The target is a DUF1806 family protein from Staphylococcaceae.

Target sequence: MGLKRIDEAEVQRLLDAHKNEPVYLYAEVTSGVYASHNDDTKFNAGTFVRNVQITYTEGTLKGGGNFEYRVGLKLDNDGWVYVTGLSHYTVEDGVFILHGIDHDGKLAAALEISREKLKK

Starting nanobody, numbered sequentially along its chain: QVQLQESGGGLVQPGGSLRLSCAASGSVSRNNLMGWYRQTPGNQRELVATIAYDGSTSYADSLKGRFTISRENAENTVYLQMNSLKPEDTAIYYCKYFQVSRGMKESDYWGQGTQVTVSS

Predicted starting complex, target first:
Amino acid sequence: MGLKRIDEAEVQRLLDAHKNEPVYLYAEVTSGVYASHNDDTKFNAGTFVRNVQITYTEGTLKGGGNFEYRVGLKLDNDGWVYVTGLSHYTVEDGVFILHGIDHDGKLAAALEISREKLKK
Amino acid sequence: QVQLQESGGGLVQPGGSLRLSCAASGSVSRNNLMGWYRQTPGNQRELVATIAYDGSTSYADSLKGRFTISRENAENTVYLQMNSLKPEDTAIYYCKYFQVSRGMKESDYWGQGTQVTVSS
Repeated sequence: MGLKRIDEAEVQRLLDAHKNEPVYLYAEVTSGVYASHNDDTKFNAGTFVRNVQITYTEGTLKGGGNFEYRVGLKLDNDGWVYVTGLSHYTVEDGVFILHGIDHDGKLAAALEISREKLKK
Repeated sequence: QVQLQESGGGLVQPGGSLRLSCAASGSVSRNNLMGWYRQTPGNQRELVATIAYDGSTSYADSLKGRFTISRENAENTVYLQMNSLKPEDTAIYYCKYFQVSRGMKESDYWGQGTQVTVSS
């Protein structure tokens, strides 16, 4: 499968297909990391989650139309995973992958869900 | 290493049409987003249109309806059909190839640009 614009029905089906079982999560969101070199009013900030095992009971895709997509995962321990700024998806080697590609064509977010530990 | 070969620019009268082409070769991936940007002297490059591997498109609002982006995946080639051309469309048009992979790995490649001149 190649890179696709988020299809609401297909992405929601993929989220539902991974619920209620242990999965490995990758999540990375950057804000201002590259922009801080060009605008000193911006903060460099980022977050990383890799190979954390979770079980979510509810996965929800929100957004669409003129808005970027967001994913919320409600965990079985009352926790939440929430990633915004998503625009594209693919499935690669059994890994469900969402990417946030901004209007300047730069990668700003990634969310990966896998039944197997993510290789690196 | 991805190489881009652009063609199709030139001189055209107002109201005329041109079709730009950009062929990607080398280490291409299905996880790509291709597009066209344009630049006038003294200004930043601006987005014209993008197309994902599945054919889903995005356009700059001001160009909606006059320009159409399409792609042929068998040849890794993207096209920009420009209709009803106006003098303000005069610019250097750049092809961009953007590729993502697992995690936050990304790369982009730019063509050398092709001149489009709309003049009577």

Every structure and binding outcome described here comes from computational prediction, and none has been measured.

Trial 1, D54W/E106N, is predicted to bind far worse than the starting design. Originally, binder D54 in CDR2 rests against target K4, while E106 in CDR3 lies against target L107 and hydrogen-bonds to its backbone. The mutations remove both negative charges, adding a bulky ring at one site and shortening the other. The variant has no reliable pose, so the damage cannot be traced to either mutation. The starting design remains the incumbent.

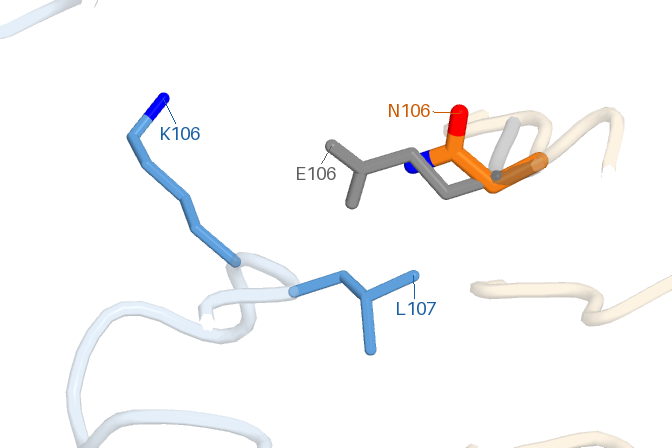
E106N is overlaid on the earlier pose, with the old side chain gray, the new one orange, and target K106 and L107 blue. Only one of the repeated predictions is pictured each time, with dashes for its possible hydrogen bonds; the discussion ignores those that don't recur across predictions.

Trial 2, V100L/R102F, ranks far worse. In the incumbent's CDR3, V100 sits against target L3, H99 and L107, and R102 lies along target V95 and I97 while forming a salt bridge with E112. Arginine suits this mixed surface because it has a hydrocarbon stem and a charged tip. Phenylalanine cannot supply the charge, and leucine may crowd the valine site, but without a dependable pose both explanations are inferences.

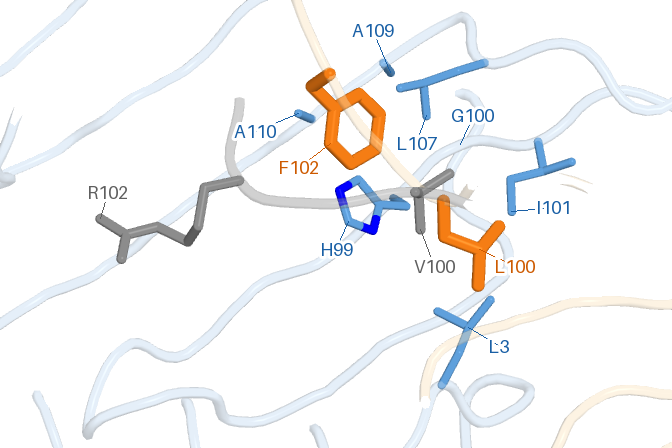
V100L/R102F is overlaid on the earlier pose near target L3, H99 and L107.

Trial 3, N31V/N32L/R102K, is expected to hurt binding greatly and yields no convincing complex. Binder N31 in CDR1 hydrogen-bonds to target E92 and the backbone of target L3, whereas its neighbor N32 only grazes L3. A valine side chain cannot make such bonds. Lysine preserves the charge at binder position 102, so that charge is not enough to sustain this combination.

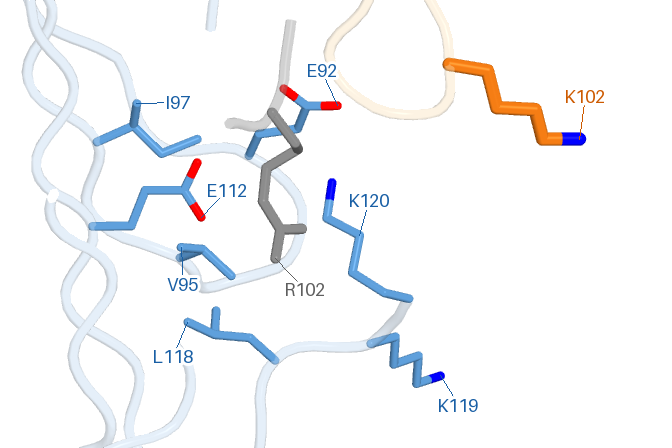
R102K is overlaid on the earlier pose among target E92, V95, I97 and E112.

Trial 4, S101Q/R102Q, is computed to be strongly unfavorable. Binder S101 has only a glancing contact with target H99, so the more obvious loss is the salt bridge from R102 to target E112. Glutamine is long and polar but uncharged. Its own contacts are unknown, because the variant cannot be placed with confidence.

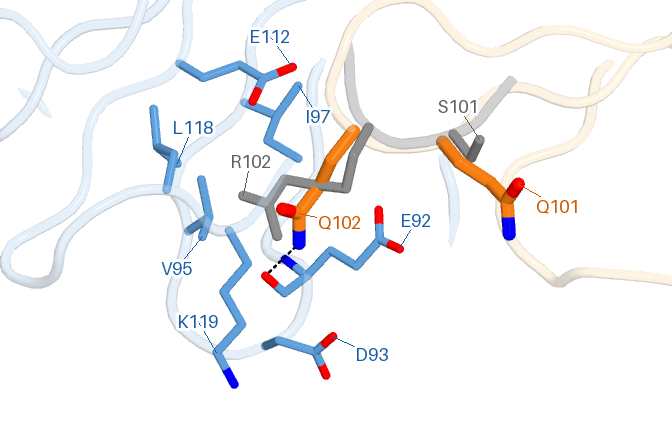
S101Q/R102Q is shown with target E92, V95, I97 and E112.

Trial 5, L33I/D108E, is predicted to bind better. Binder L33 in CDR1 scarcely reaches target L3, H88 and I101, but isoleucine packs against them all. Moving the side-chain branch closer to the backbone appears to improve the fit. Binder position 108 has no lasting target contact before or after, making L33I the likelier contributor, although it is not tested alone.

Elsewhere, binder D54 gains a hydrogen bond to the backbone of target R5, while binder Y53 and K96 lose theirs to the backbones of target L3 and D104, respectively. Both mutations pass into the incumbent.

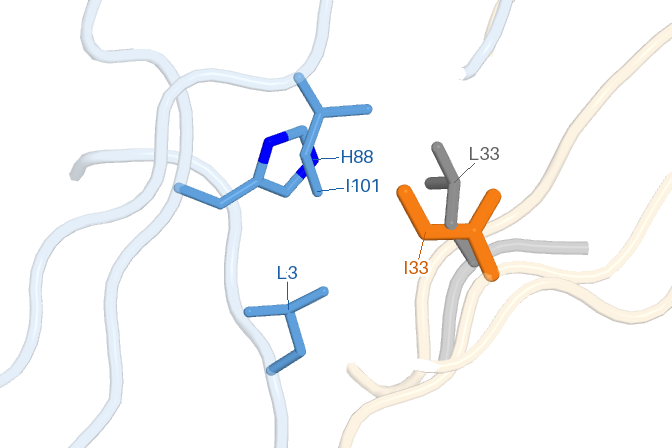
L33I is shown with target L3, H88 and I101.

With R102N/M104L, trial 6 ranks far worse and gives no trustworthy pose. The incumbent's M104 stretches across target E28 and the segment from L107 to A110, a surface that flexible methionine may follow more easily than branched leucine. Asparagine at binder position 102 lacks both the charge to pair with target E112 and, probably, the length to reproduce arginine's hydrogen bond to the backbone of target K119.

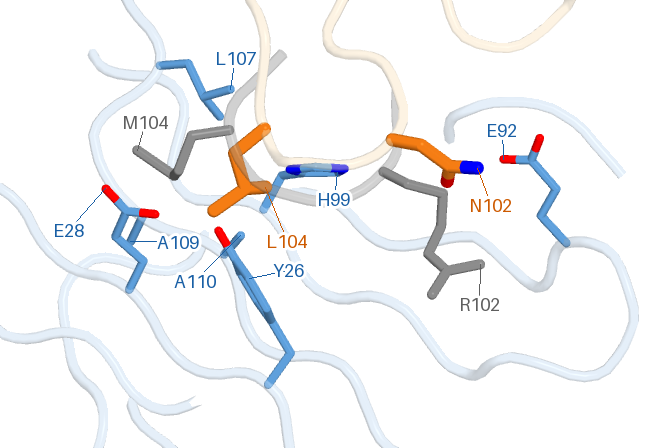
R102N/M104L is overlaid on the earlier pose near target E28, E92 and L107.

Trial 7, R30E/M104W, is expected to hurt. Binder E30 keeps the main-chain hydrogen bond to target L3 but gives up arginine's contact with target M1. W104 retains methionine's partners and adds target Y26, and new hydrogen bonds reach target T90 and D104. However, binder R102 loses its packing against target V95 and I97, and binder F98 leaves target K106. The larger ring may unsettle the rest of CDR3, though the charge reversal at position 30 could also contribute.

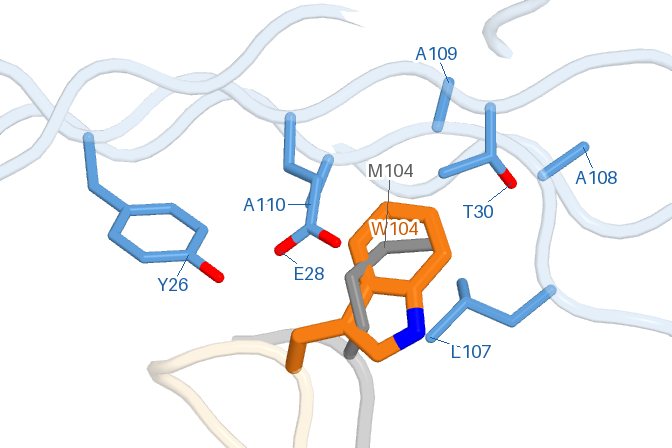
M104W is shown with target Y26, E28 and L107 through A110.

Trial 8, N32S/D54Y/V100L, is predicted to bind far worse. In the incumbent, D54 touches target K4 and hydrogen-bonds to the backbone on either side, at L3 and R5. Tyrosine may be too large there, and leucine again enlarges the binder residue facing target L3, H99 and L107. Binder N32 has little contact to lose. The variant's placement is too uncertain to separate these effects.

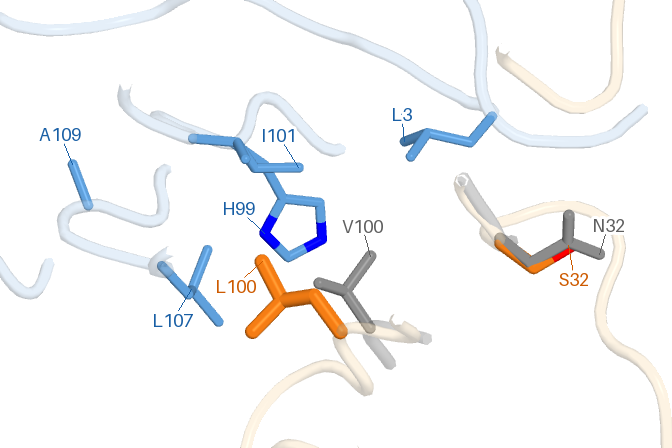
N32S and V100L are overlaid on the earlier pose near target L3, H99 and L107.

In trial 9, Y53G/R102L/G103P is computed to be highly unfavorable, with no well-defined complex. Glycine removes the binder ring that rests on target G2, and leucine removes the charge facing target E112. The backbone of binder G103 also hydrogen-bonds to E112. Proline restricts backbone geometry and has no amide hydrogen, so it could disrupt this part of the loop.

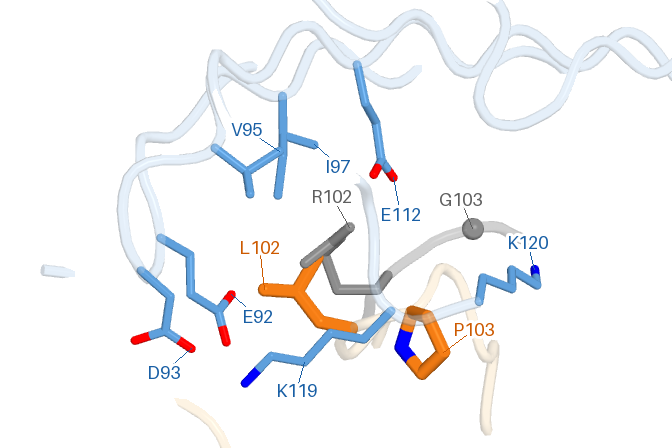
R102L and G103P are shown with target V95, I97 and E112.

Trial 10, N32Y/R102F/M104N, ranks far worse. It puts a large ring at a binder position that only skims target L3, removes the salt bridge to target E112, and offers a short polar amide to the nonpolar target segment L107 to A110. Any of these could matter, and no credible pose emerges to distinguish them.

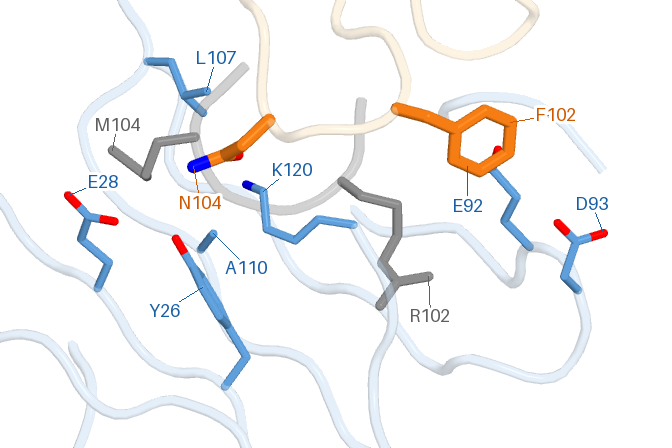
R102F and M104N are overlaid on the earlier pose near target E28, E92 and L107.

Trial 11, A52L/E106Y, is expected to help. Binder A52 in CDR2 hardly touches target L3 and H88, whereas leucine extends far enough to pack against target K4, R5 and H88. Lysine and arginine have long hydrocarbon stems, so even these charged residues can offer leucine a useful surface. Binder Y106 stays against target L107, although glutamate's hydrogen bond is gone.

The neighboring CDR2 contacts also shift: S56 gains a hydrogen bond to target R5, Y53 leaves target G2, and D54 loses its backbone bond to target L3 and its packing on K4. Better packing plausibly outweighs these losses, and the pair is carried forward together.

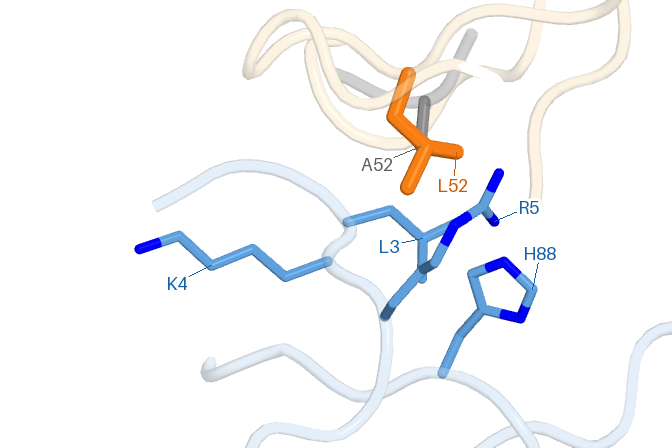
A52L is shown with target L3, K4, R5 and H88.

Trial 12, R30H/D54G/G103V, is predicted to bind far worse and cannot be positioned reliably. Binder R30 bonds to target L3 through its backbone, which histidine could in principle preserve, and D54 now only brushes target K4. Binder G103 makes backbone hydrogen bonds to target Y26 and E112. Valine may obstruct that close approach, while glycine at position 54 may loosen CDR2.

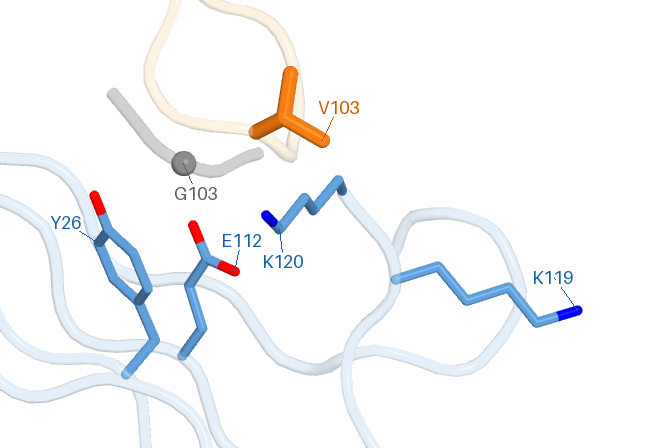
G103V is overlaid on the earlier pose near target Y26 and E112.

Trial 13, T57Q/R102K/M104L, ranks about the same, so the incumbent stays. Binder K102 keeps target V95 but trades I97 and E112 for E92, L118 and a salt bridge with D93. Binder L104 keeps target Y26 and E28 but leaves T30 and the L107 to A110 segment for A27, F48 and E112. Binder Q57 adds a backbone hydrogen bond to target R5. CDR3 seems to find an alternative arrangement whose gains and losses roughly cancel.

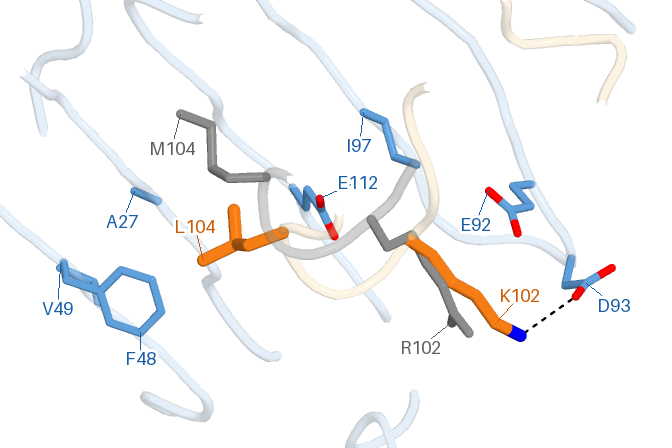
R102K and M104L are shown with target A27, F48, E92, D93 and E112.

Trial 14, D54Y/S56G, is computed to be very unfavorable. Binder Y54 packs against target G2, replacing aspartate's faint contact with K4. G56 lacks serine's hydroxyl but still hydrogen-bonds to target R5 through its backbone, and binder Y37 gains a bond to the backbone of target D104. These contacts do not explain so large a decline, though losing a negative charge near target K4 and R5 may play a part.

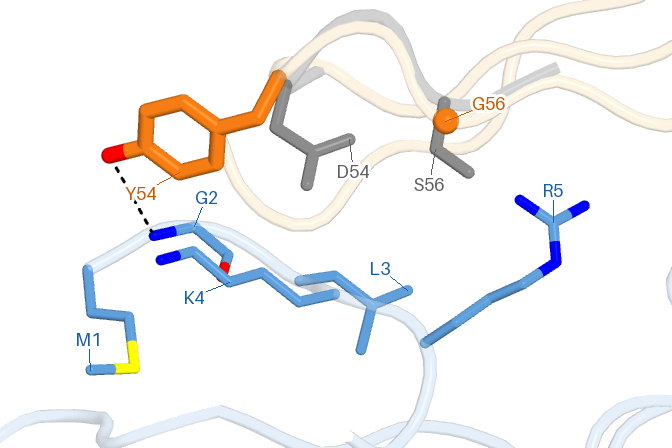
D54Y/S56G is shown with target M1 through R5.

With N32Q/S56N/S101G, trial 15 ranks better. Binder N56 keeps a hydrogen bond to target R5 and also packs against it, while nearby D54 forms a salt bridge with target K4. Binder Q32 and G101 remain at the fringe, near target L3 and H99, and binder N31 loses its packing on L3. A closer match between CDR2 and the basic target segment is a reasonable explanation, although glycine could also ease the bend in CDR3. All three mutations join the incumbent.

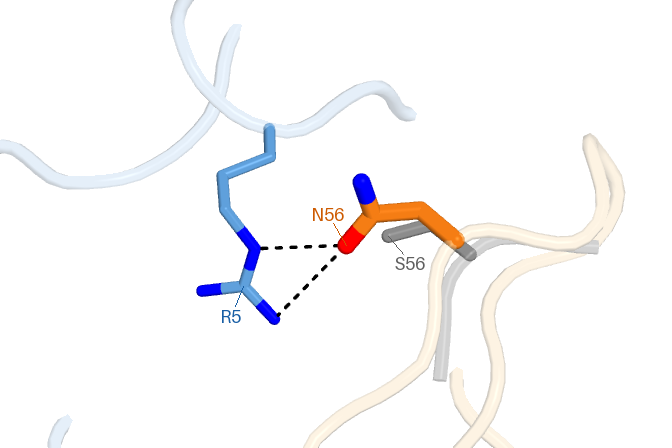
S56N is shown with target R5.

Trial 16, S58V/R102K, is predicted to bind worse. Binder position 58 stays peripheral, with valine only skimming target R5 and H103. K102 lies against target E92, V95 and I97 and pairs with D93, giving up arginine's salt bridge to E112. Binder N31 meanwhile regains packing on target L3 and switches a hydrogen bond from target E92 to T90. As in trial 13, lysine finds a different acidic partner, and here the exchange appears not to pay.

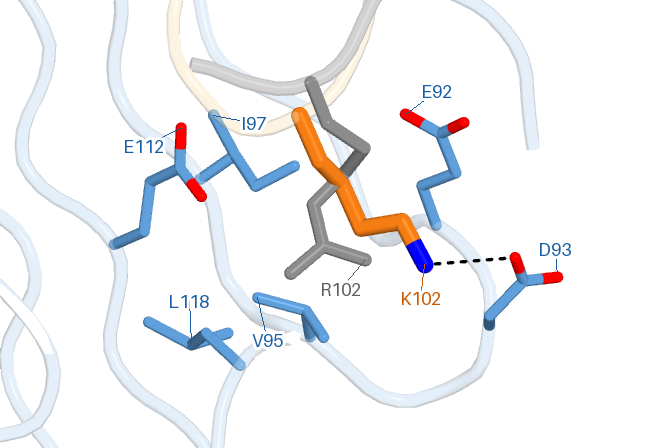
R102K is shown with target E92, D93, V95, I97 and E112.

The best design overall carries N32Q/L33I/A52L/S56N/S101G/E106Y/D108E, accumulated in trials 5, 11 and 15. It is predicted to bind far better than the starting nanobody, and its interface is modelled with confidence.

Final sequence: QVQLQESGGGLVQPGGSLRLSCAASGSVSRNQIMGWYRQTPGNQRELVATILYDGNTSYADSLKGRFTISRENAENTVYLQMNSLKPEDTAIYYCKYFQVGRGMKYSEYWGQGTQVTVSS

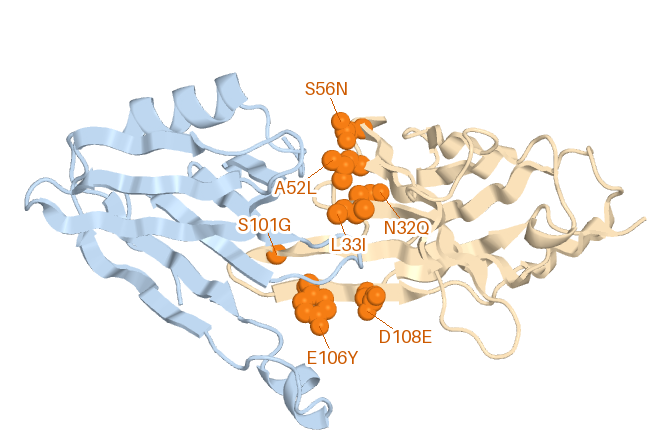
The final complex is shown with the target pale blue, the binder pale orange, and side chains that differ from the start as orange spheres.

The predictions favor a binder whose CDR3 covers the target's strands and the adjoining loop with well-fitted, mostly nonpolar side chains. Binder F98 meets target I101, compact V100 meets target L3, H99 and L107, flexible M104 spans target E28 and L107 to A110, and Y106 rests on target L107. Arginine is preferred at binder position 102, where it both packs on target V95 and pairs with E112, followed by a glycine whose backbone also bonds to E112.

Near the target's N-terminus, the predictions favor hydrogen bonds from binder R30 and N31 to the backbone of target L3, with N31 also reaching target E92. Branched hydrophobic residues suit binder positions 33 and 52, an acid at 54 complements target K4, and a small amide at 56 engages target R5.

The changes to avoid, all judged in combination with other mutations, are removing the positive charge at binder position 102, replacing D54 or G103, and enlarging V100. Lysine at 102 and substitutes for M104 at best break even. Each predicted gain keeps these central residues and includes a closer fit at a lightly engaged position on the edge of the interface.